# Nanobody design against a putative transcriptional regulator from Synechococcus

The target was a putative transcriptional regulator from Synechococcus sp. PCC 7502; the sequence used may be one domain of it. The binder was a nanobody, and both chains are numbered sequentially from their first residue.

Target sequence: MVTSHQSAKLIKELRYRLGMTQEQFAVQLGVTVSAVNRWENGKVQPSPLALRAMEYLANKDHAMADA

Starting nanobody sequence: QVQLVESVGGLVQPGDSLRLSCAASGPSFSRYEMAWFRQVPGKEREFVSHISVGGSTFYADSVEGRFTISRDSAKRTVYLQMNTLAPEDTAAYYCAAAPTFSFDTGRDSSYDSWGQGTLVTVSS

A model of the two together, with the target as the first chain:
């Protein structure tokens, strides 16, 4: 089960691994930088669509992550 | 497919500590999300802990503060340090791995590879 605080940890980890600023991450996801900031601070849970988009982004680059 | 082998568990006294390890064989250990689950006979398997590829850790409420998950990429191993063990921690403990990132951590359907399980018994 994922809470807003648990999502915050994973979102920040994902953004860091992609090498993106919050602004770049927001552009990639089609959201505002304010939304990304609120997600990462555990203030609001992302929508189901936003979570799915982040999962797609994360797994699209899976083979290129740390290998 | 990754193959997972848990360390031998044990019989311990209440208040004791025990460290479980799970050795992974197969490609690209560093890309797997890793977790521990446990199951008491006759009950559903329950989530214990998860560690993401990037090192973020998550715990079931019943073990938070007492258990610690960690990983060592060089040894291809994930650990569960279990402190302040109580009789209710008695269970078969399973190591699990997921090849993909997901916000659905803690659901057993998210993990496609499982160890055979190892029994931890805390005497009452």
């Amino acid at each position: 089960m994922v809470t807003s605080h648990q999502s915050a940890k994973l979102i920040k980890e994902l953004r860091y691994r992609l090498g993106m600023t919050q602004e770049q991450f927001a552009v990639q996801l089609g959201v505002t930088v304010s939304a990304v900031n609120r997600w990462e601070n555990g203030k609001v849970q992302p929508s189901p669509l936003a979570l799915r988009a982040m999962e797609y982004l994360a797994n699209k680059d899976h083979a290129m992550a740390d290998a | 497919q990754v193959q997972l082998v848990e360390s031998v568990g044990g019989l311990v006294q209440p208040g004791d500590s025990l460290r479980l390890s799970c050795a992974a064989s197969g490609p690209s250990f560093s890309r797997y999300e890793m977790a521990w689950f446990r199951q008491v006979p006759g009950k559903e398997r329950e989530f214990v802990s998860h560690i993401s590829v990037g090192g973020s850790t998550f715990y079931a409420d019943s073990v938070e503060g007492r258990f610690t998950i960690s990983r060592d990429s060089a040894k291809r191993t994930v650990y569960l340090q279990m402190n302040t063990l109580a009789p209710e921690d008695t269970a078969a403990y399973y190591c699990a791995a997921a090849p993909t990132f997901s916000f659905d951590t803690g659901r057993d359907s998210s993990y496609d590879s499982w160890g055979q399980g190892t029994l931890v018994t805390v005497s009452s």

All structures and all effects on binding reported here are computed, not measured: each effect is a call based on how a structure prediction model scored the interface.

## 1. S52N + F101W

The design combined S52N in CDR2 with F101W in CDR3, and its predicted affinity was lower than that of the starting design, which remained the running best. S52 had hydrogen-bonded to target E13. N52 made only slight contact with target L10 and E13. F101 had lain against target L10, L14, E55 and A58, with a backbone hydrogen bond to N59, and W101 reproduced all of these contacts. Elsewhere, binder V53 lost its packing against target R17, and binder D104 no longer sat near the like-charged E55. The lost hydrogen bond to E13 may have contributed, but the two mutations were not separated, so neither can be blamed alone.

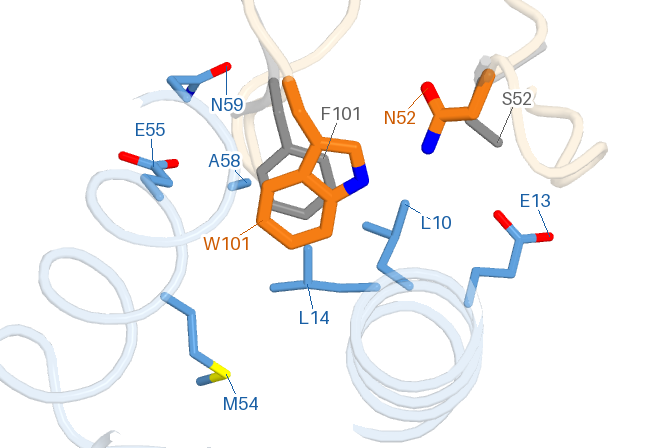
Close-up of S52N and F101W, with the old side chains in gray, the new ones in orange and target residues, including L10, E13, E55 and N59, in blue. Throughout, dashed lines are the polar contacts of just the one model drawn; the description keeps to bonds found in a majority of the models.

## 2. F103Q

F103Q, a single mutation in CDR3, gave a design that was far less likely to bind, by the model, and the running best was kept. F103 had been surrounded by target S7, L10, I11, L51, M54 and E55, a largely hydrophobic set, and its backbone had hydrogen-bonded to E55. With Q103 the model did not place the binder reliably, so no replacement contacts can be described. A plausible reason is polarity: glutamine's amide is poorly suited to a site lined by leucine, isoleucine and methionine, where the phenyl ring had been well matched.

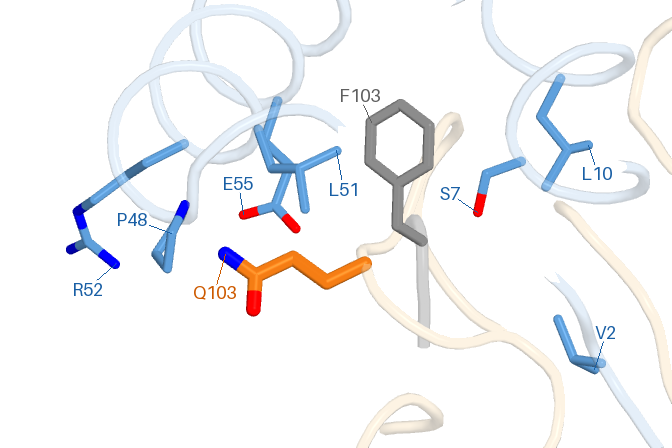
Close-up of F103Q, with target residues including L10, L51 and E55.

## 3. F58L

F58L, in CDR2, produced a design with higher predicted affinity, and it became the running best. F58 had packed against target Q6, K9 and L10. L58 kept Q6 and L10 but gave up the contact with K9. The neighboring binder residue Y59 gained a backbone hydrogen bond to target Q6. Leucine is smaller than phenylalanine but still hydrophobic, so it could continue to pair with L10, and the new hydrogen bond next door may have helped. The gain therefore came with a smaller side chain and one packing contact fewer, a reminder that more contact area is not always favored.

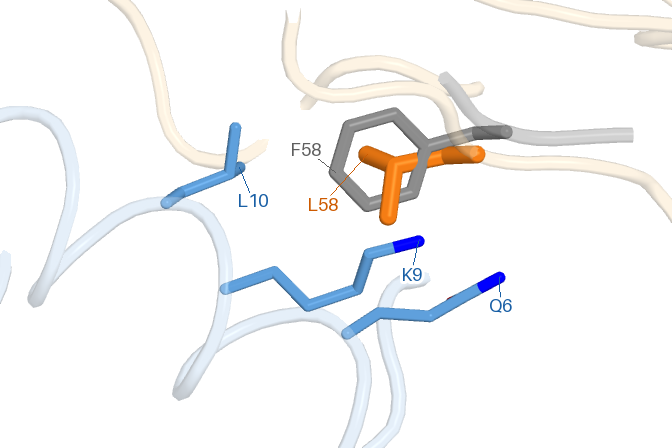
Close-up of F58L, with target residues Q6, K9 and L10.

## 4. S56P + P99I

This design joined S56P in CDR2 to P99I in CDR3, and it was inferior to the running best by the score, so L58 was carried forward without them. S56 had held target E13 twice, through its backbone and through its side chain. P56 still lay against E13 but made neither hydrogen bond. At position 99, proline and isoleucine alike made only marginal contact with target H62. Binder E33 also lost a salt bridge with target R17, S52 its hydrogen bond to E13, and V53 its packing on R17. Proline has neither a side-chain hydroxyl nor a backbone N–H, which probably explains the missing bonds at position 56, although the effect of P99I was not tested separately.

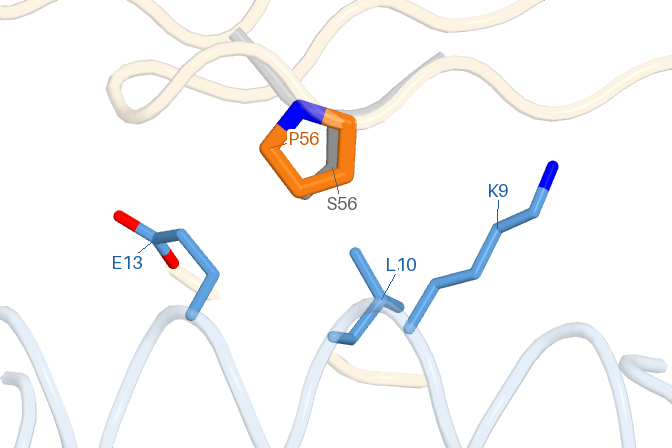
Close-up of S56P, with target residues K9, L10 and E13.

## 5. F101Y + S102T

Two adjacent CDR3 mutations, F101Y and S102T, were made together, and the modelled interface deteriorated badly; the running best did not change. Y101 actually gained polar contacts, with side-chain hydrogen bonds to target E13 and to the backbone of L10. It still packed on L10, L14 and A58 and kept the backbone hydrogen bond to N59, but it no longer packed on E55. T102 preserved the hydrogen bond that S102 had made to E55. Binder R31 gained a salt bridge with target D66, while E33 and V53 both lost their contacts with R17. One possible reason is that tyrosine's hydroxyl was costly in a mainly hydrophobic site, even with partners available. This pair alone cannot show which mutation mattered.

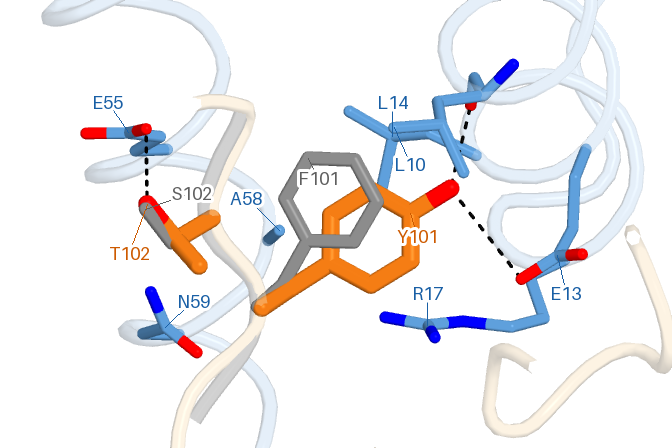
Close-up of F101Y and S102T, with target residues including L10, E13, E55 and N59.

## 6. S102D

S102D was tested by itself in CDR3, and predicted affinity was much lower; the running best stayed in place. S102 had donated or accepted a hydrogen bond with target E55, a contact that suits a small, uncharged hydroxyl. D102 instead put a negative charge close to the negative charge of E55. Other contacts shifted as well: E33 lost its salt bridge with target R17 and F101 its packing on L14, while R31 paired with D66. Repulsion between the two acids is the likeliest explanation, and the new R31 salt bridge evidently did not make up for it in the model.

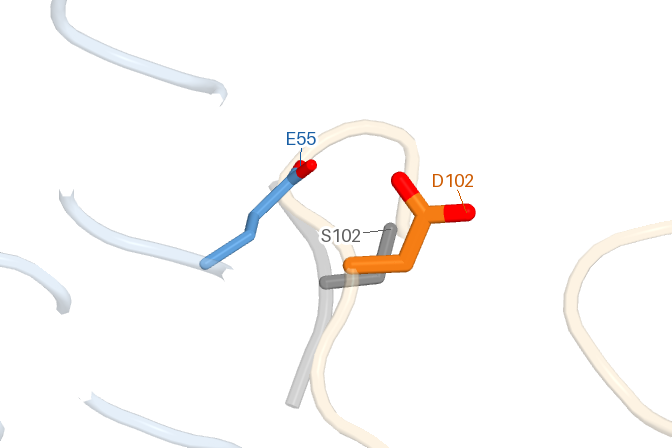
Close-up of S102D, with target residue E55.

## 7. G54R + S102H

G54R in CDR2 and S102H in CDR3 were introduced together, giving a design far less likely to bind, by the model. Neither was carried forward. G54 had contributed a backbone hydrogen bond to target E13, and S102 a hydrogen bond to target E55. The altered binder could not be placed reliably, so what R54 and H102 would touch is unknown. Both replacements are much larger than the residues they displaced, and crowding is a reasonable suspicion, but the model gives no contacts to support it and no way to divide the loss between the two.

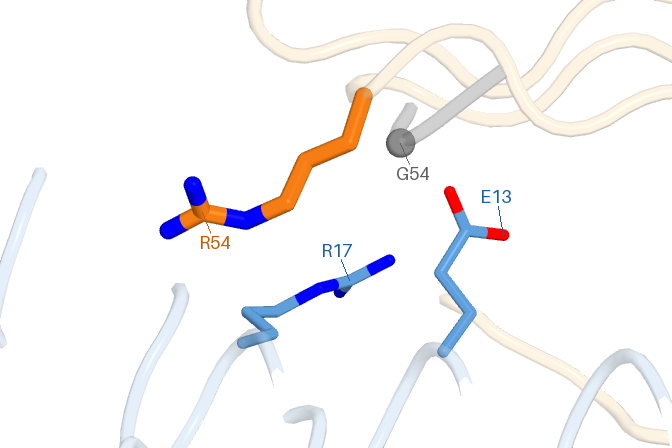
Close-up of G54R, with target residues E13 and R17.

## 8. S56T + G106D

S56T in CDR2 was paired with G106D in CDR3, and the resulting design was superior by the score, becoming the new running best. T56 kept both hydrogen bonds that S56 had made to target E13, one from the backbone and one from the side chain, and added packing against K9 and L10. G106 had made no lasting contact with the target, whereas D106 packed on M1 and hydrogen-bonded to its backbone. The hydrogen bond from S102 to E55 was lost. Threonine offers the same hydroxyl as serine plus a methyl group, which plausibly accounts for the added packing. How much of the predicted gain belongs to each mutation is unresolved.

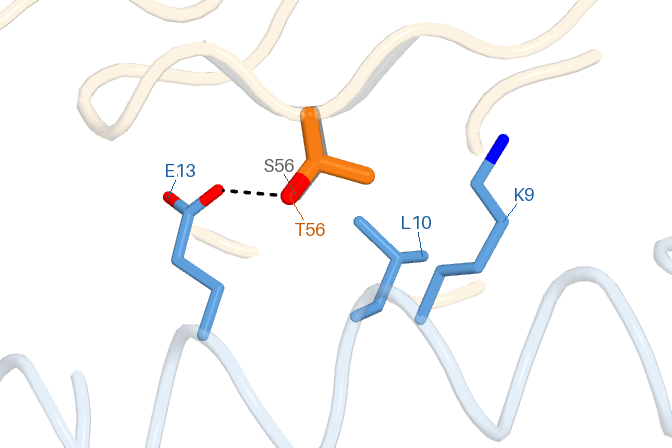
Close-up of S56T, with target residues K9, L10 and E13.

## 9. D104A

D104A, in CDR3, left predicted affinity essentially unchanged, and the running best was retained. D104 had sat near target E55, two negative charges side by side. A104 removed the binder's charge and made only faint contact with E55. Removing a like-charge pairing might have been expected to help, yet no clear benefit appeared. The simplest inference is that this side chain contributed little to the score in either direction.

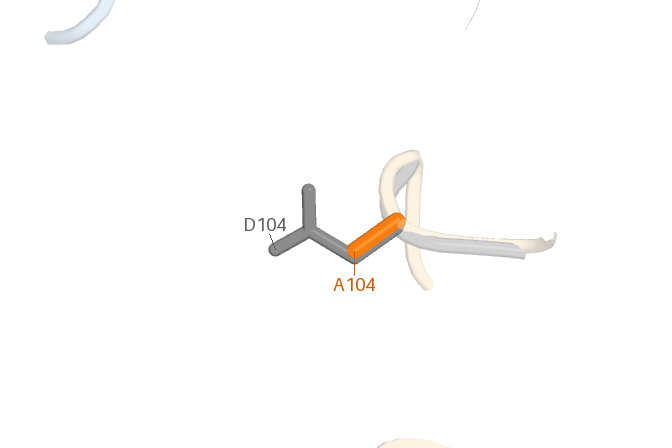
Close-up of D104A, where no target residue is close enough to be drawn.

## 10. R31N

With R31N, in CDR1, the design was about as likely to bind as before, by the model, and R31 was kept. In the running best, R31 made only a glancing contact with target D66. N31 made no lasting contact with the target at all. Because so little was there to lose, the neutral result is unsurprising: the arginine's charge seems to have been doing little for the predicted interface.

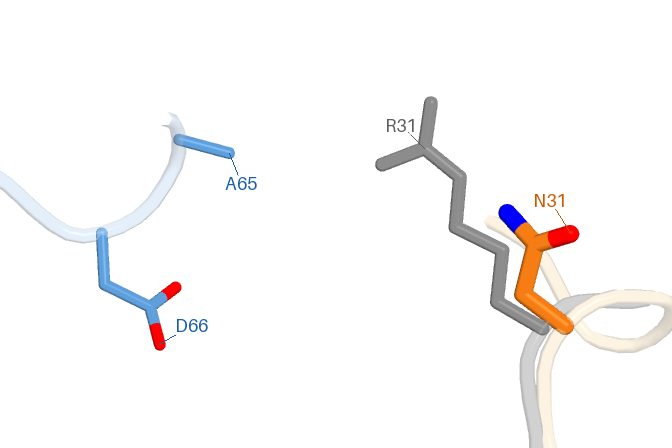
Close-up of R31N, with target residues A65 and D66.

## 11. S52R

S52R, a single change in CDR2, sharply lowered predicted affinity and was not carried forward. On paper the exchange looked attractive. The hydrogen bond from S52 to target E13 was replaced by a salt bridge from R52 to the same residue, along with packing on L10. T56 also packed on E13, and S102 regained its hydrogen bond to E55. Against this, E33 lost its salt bridge with target R17 and V53 its packing on that residue. Arginine is far bulkier than serine, and making room for it may have disturbed these neighbors. A strong-looking local contact did not guarantee a better interface overall.

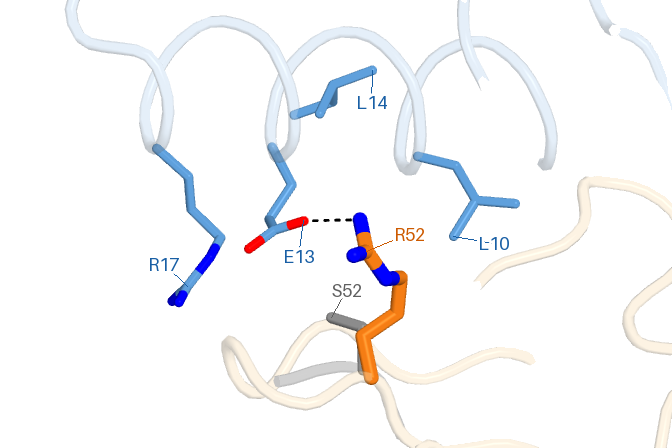
Close-up of S52R, with target residues L10, E13, L14 and R17.

## 12. T100R + T105I

T100R and T105I, both in CDR3, were combined, and the modelled interface improved; this design became the running best. R100 packed on target N59, just as T100 had. The clearer change was at position 105, where threonine had only grazed V2 and L10 and isoleucine packed firmly against both. T56 gave up its packing on L10. Isoleucine is more hydrophobic than threonine and suits a valine and a leucine better, so it is a plausible source of the gain, but the contribution of R100 was not isolated.

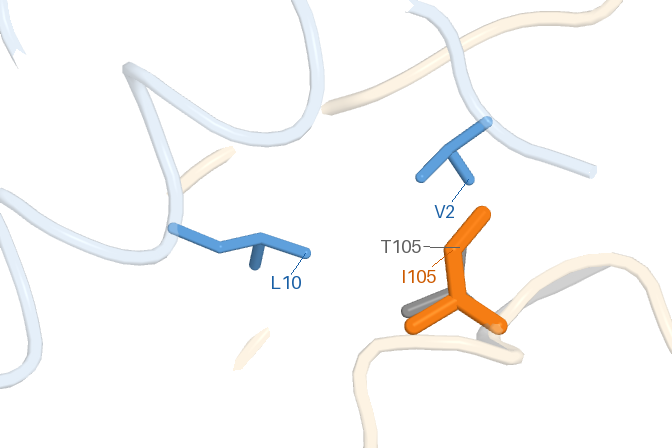
Close-up of T105I, with target residues V2 and L10.

## 13. G54N + Y59H

G54N and Y59H, both in CDR2, gave a design with lower predicted affinity than the running best, which was left as it was. N54 kept the backbone hydrogen bond to target E13 and added side-chain packing on the same residue. H59 likewise kept the backbone hydrogen bond to Q6 that Y59 had made. The visible loss was at T56, whose backbone hydrogen bond to E13 disappeared. Asparagine brings a side chain where glycine had none, and this may have disturbed the neighboring loop, though Y59H could also have played a part.

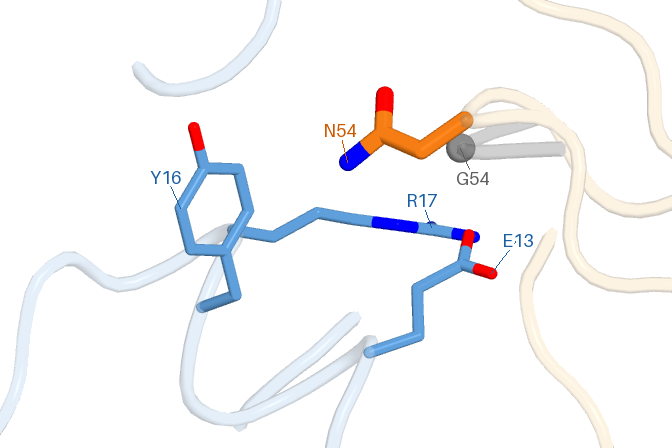
Close-up of G54N, with target residues E13, Y16 and R17.

## 14. F101L + F103W

The two CDR3 phenylalanines were changed together, as F101L and F103W, and the design was much inferior by the score, so both phenylalanines stayed. L101 kept its backbone hydrogen bond to target N59 but packed only on A58, losing L10, L14 and E55. W103 did more than F103: it retained the contacts with L10, I11, L51, M54 and E55, reached S7 and hydrogen-bonded to the backbone of L51. E33 also lost its salt bridge with R17. Leucine's smaller side chain, filling less of the space around position 101, is a likely contributor, but tryptophan's bulk cannot be excluded.

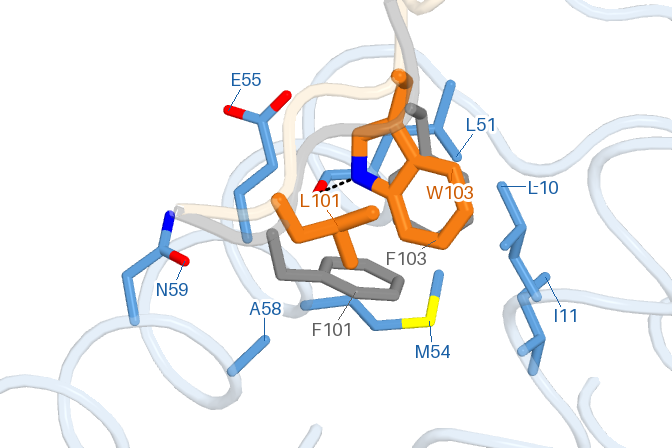
Close-up of F101L and F103W, with target residues including L10, L51, M54 and A58.

## 15. F103R

F103R, in CDR3, made binding far less likely, by the model, and the running best remained. F103 had packed on target L10, I11, L51, M54 and E55, with a backbone hydrogen bond to E55. With R103 the binder was not placed dependably, so it is unknown whether the arginine would have found E55 as a partner. The probable difficulty is putting a positive charge among so many hydrophobic side chains.

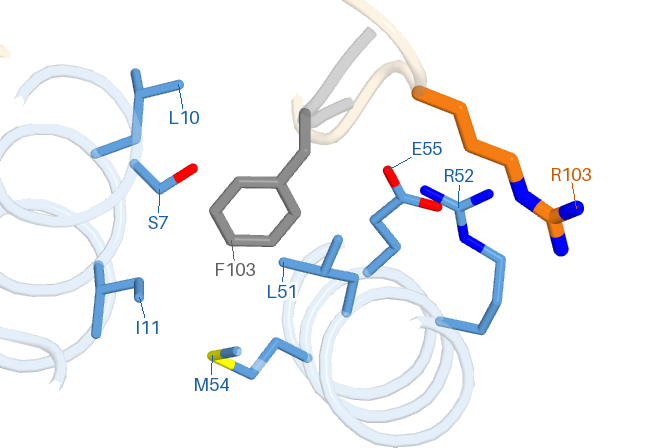
Close-up of F103R, the variant laid onto the earlier design's pose, with target residues including L10, L51, M54 and E55.

## 16. I105F

I105F, in CDR3, gave a design level with the running best in predicted affinity, and I105 was kept. I105 had packed on target V2 and L10. F105 held both and extended to Q6, while T56 regained its packing on L10. These extra contacts brought no clear predicted gain. Both side chains are hydrophobic, which probably matters more here than their difference in shape.

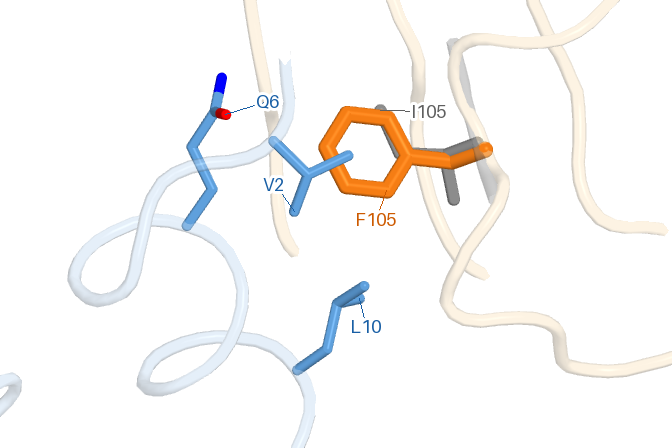
Close-up of I105F, with target residues V2, Q6 and L10.

## 17. S30N + S102T

S30N in CDR1 and S102T in CDR3 were made together, and predicted affinity hardly moved; the running best was unchanged. Neither S30 nor N30 made lasting contact with the target. T102 preserved the hydrogen bond from S102 to target E55, which suggests that the hydroxyl is the feature to keep and that an added methyl is tolerated. This also casts F101Y as the likelier culprit in the earlier F101Y + S102T pair, although the surrounding design had changed by then.

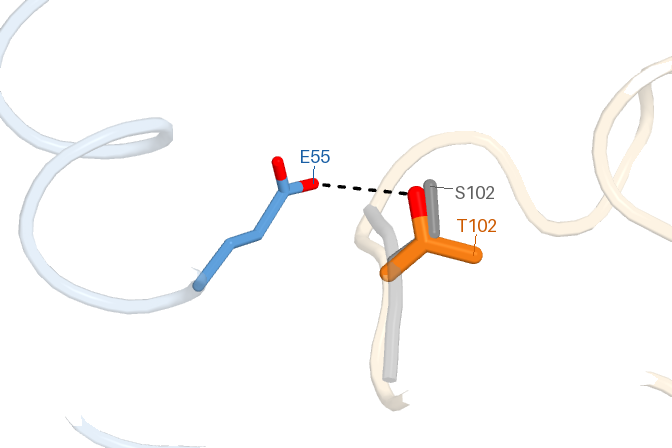
Close-up of S102T, with target residue E55.

## Final design

The overall best was the design from trial 12, carrying F58L, S56T, G106D, T100R and T105I. Its predicted affinity was far higher than that of the starting nanobody, and its modelled interface was confident.

Final nanobody sequence: QVQLVESVGGLVQPGDSLRLSCAASGPSFSRYEMAWFRQVPGKEREFVSHISVGGTTLYADSVEGRFTISRDSAKRTVYLQMNTLAPEDTAAYYCAAAPRFSFDIDRDSSYDSWGQGTLVTVSS

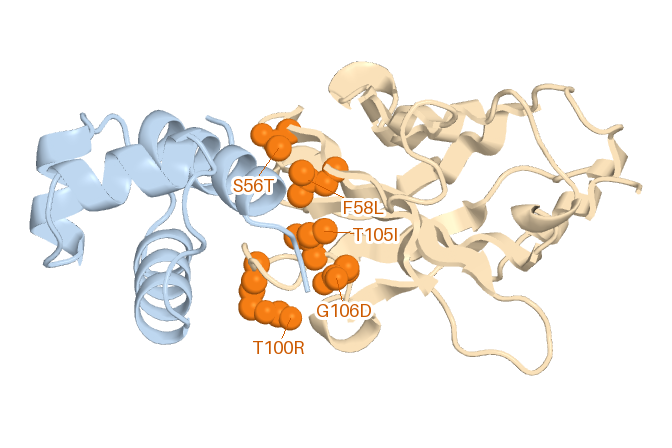
The whole final complex, with the target in pale blue, the binder in pale orange and the side chains that differ from the start as orange spheres.

## What this target wants from a binder

The predictions favor a hydrophobic center in CDR3. Position 103 faces target L10, I11, L51 and M54 and should stay aromatic: phenylalanine served well, while glutamine and arginine each failed badly in the model on their own. Phenylalanine is also the safest choice at 101, although tryptophan, tyrosine and leucine were tried there only alongside other mutations. Position 105 favors a hydrophobic side chain against V2 and L10, with isoleucine and phenylalanine equivalent.

CDR2 works best with small residues around target E13. Serine at 52 and glycine at 54 are favored over larger replacements, threonine at 56 keeps the hydrogen bonds to E13, and leucine at 58 suits Q6 and L10. The evidence at 54 and 56 comes only from paired mutations. At 102, a small hydroxyl residue is favored near E55, and an acid should be avoided. D106 and R100 arrived in successful pairs, so their own value remains uncertain, and positions 31 and 104 appear to matter little.

Above all, the predictions advise against judging a mutation by its new contacts alone: S52R gained a salt bridge and still scored much worse.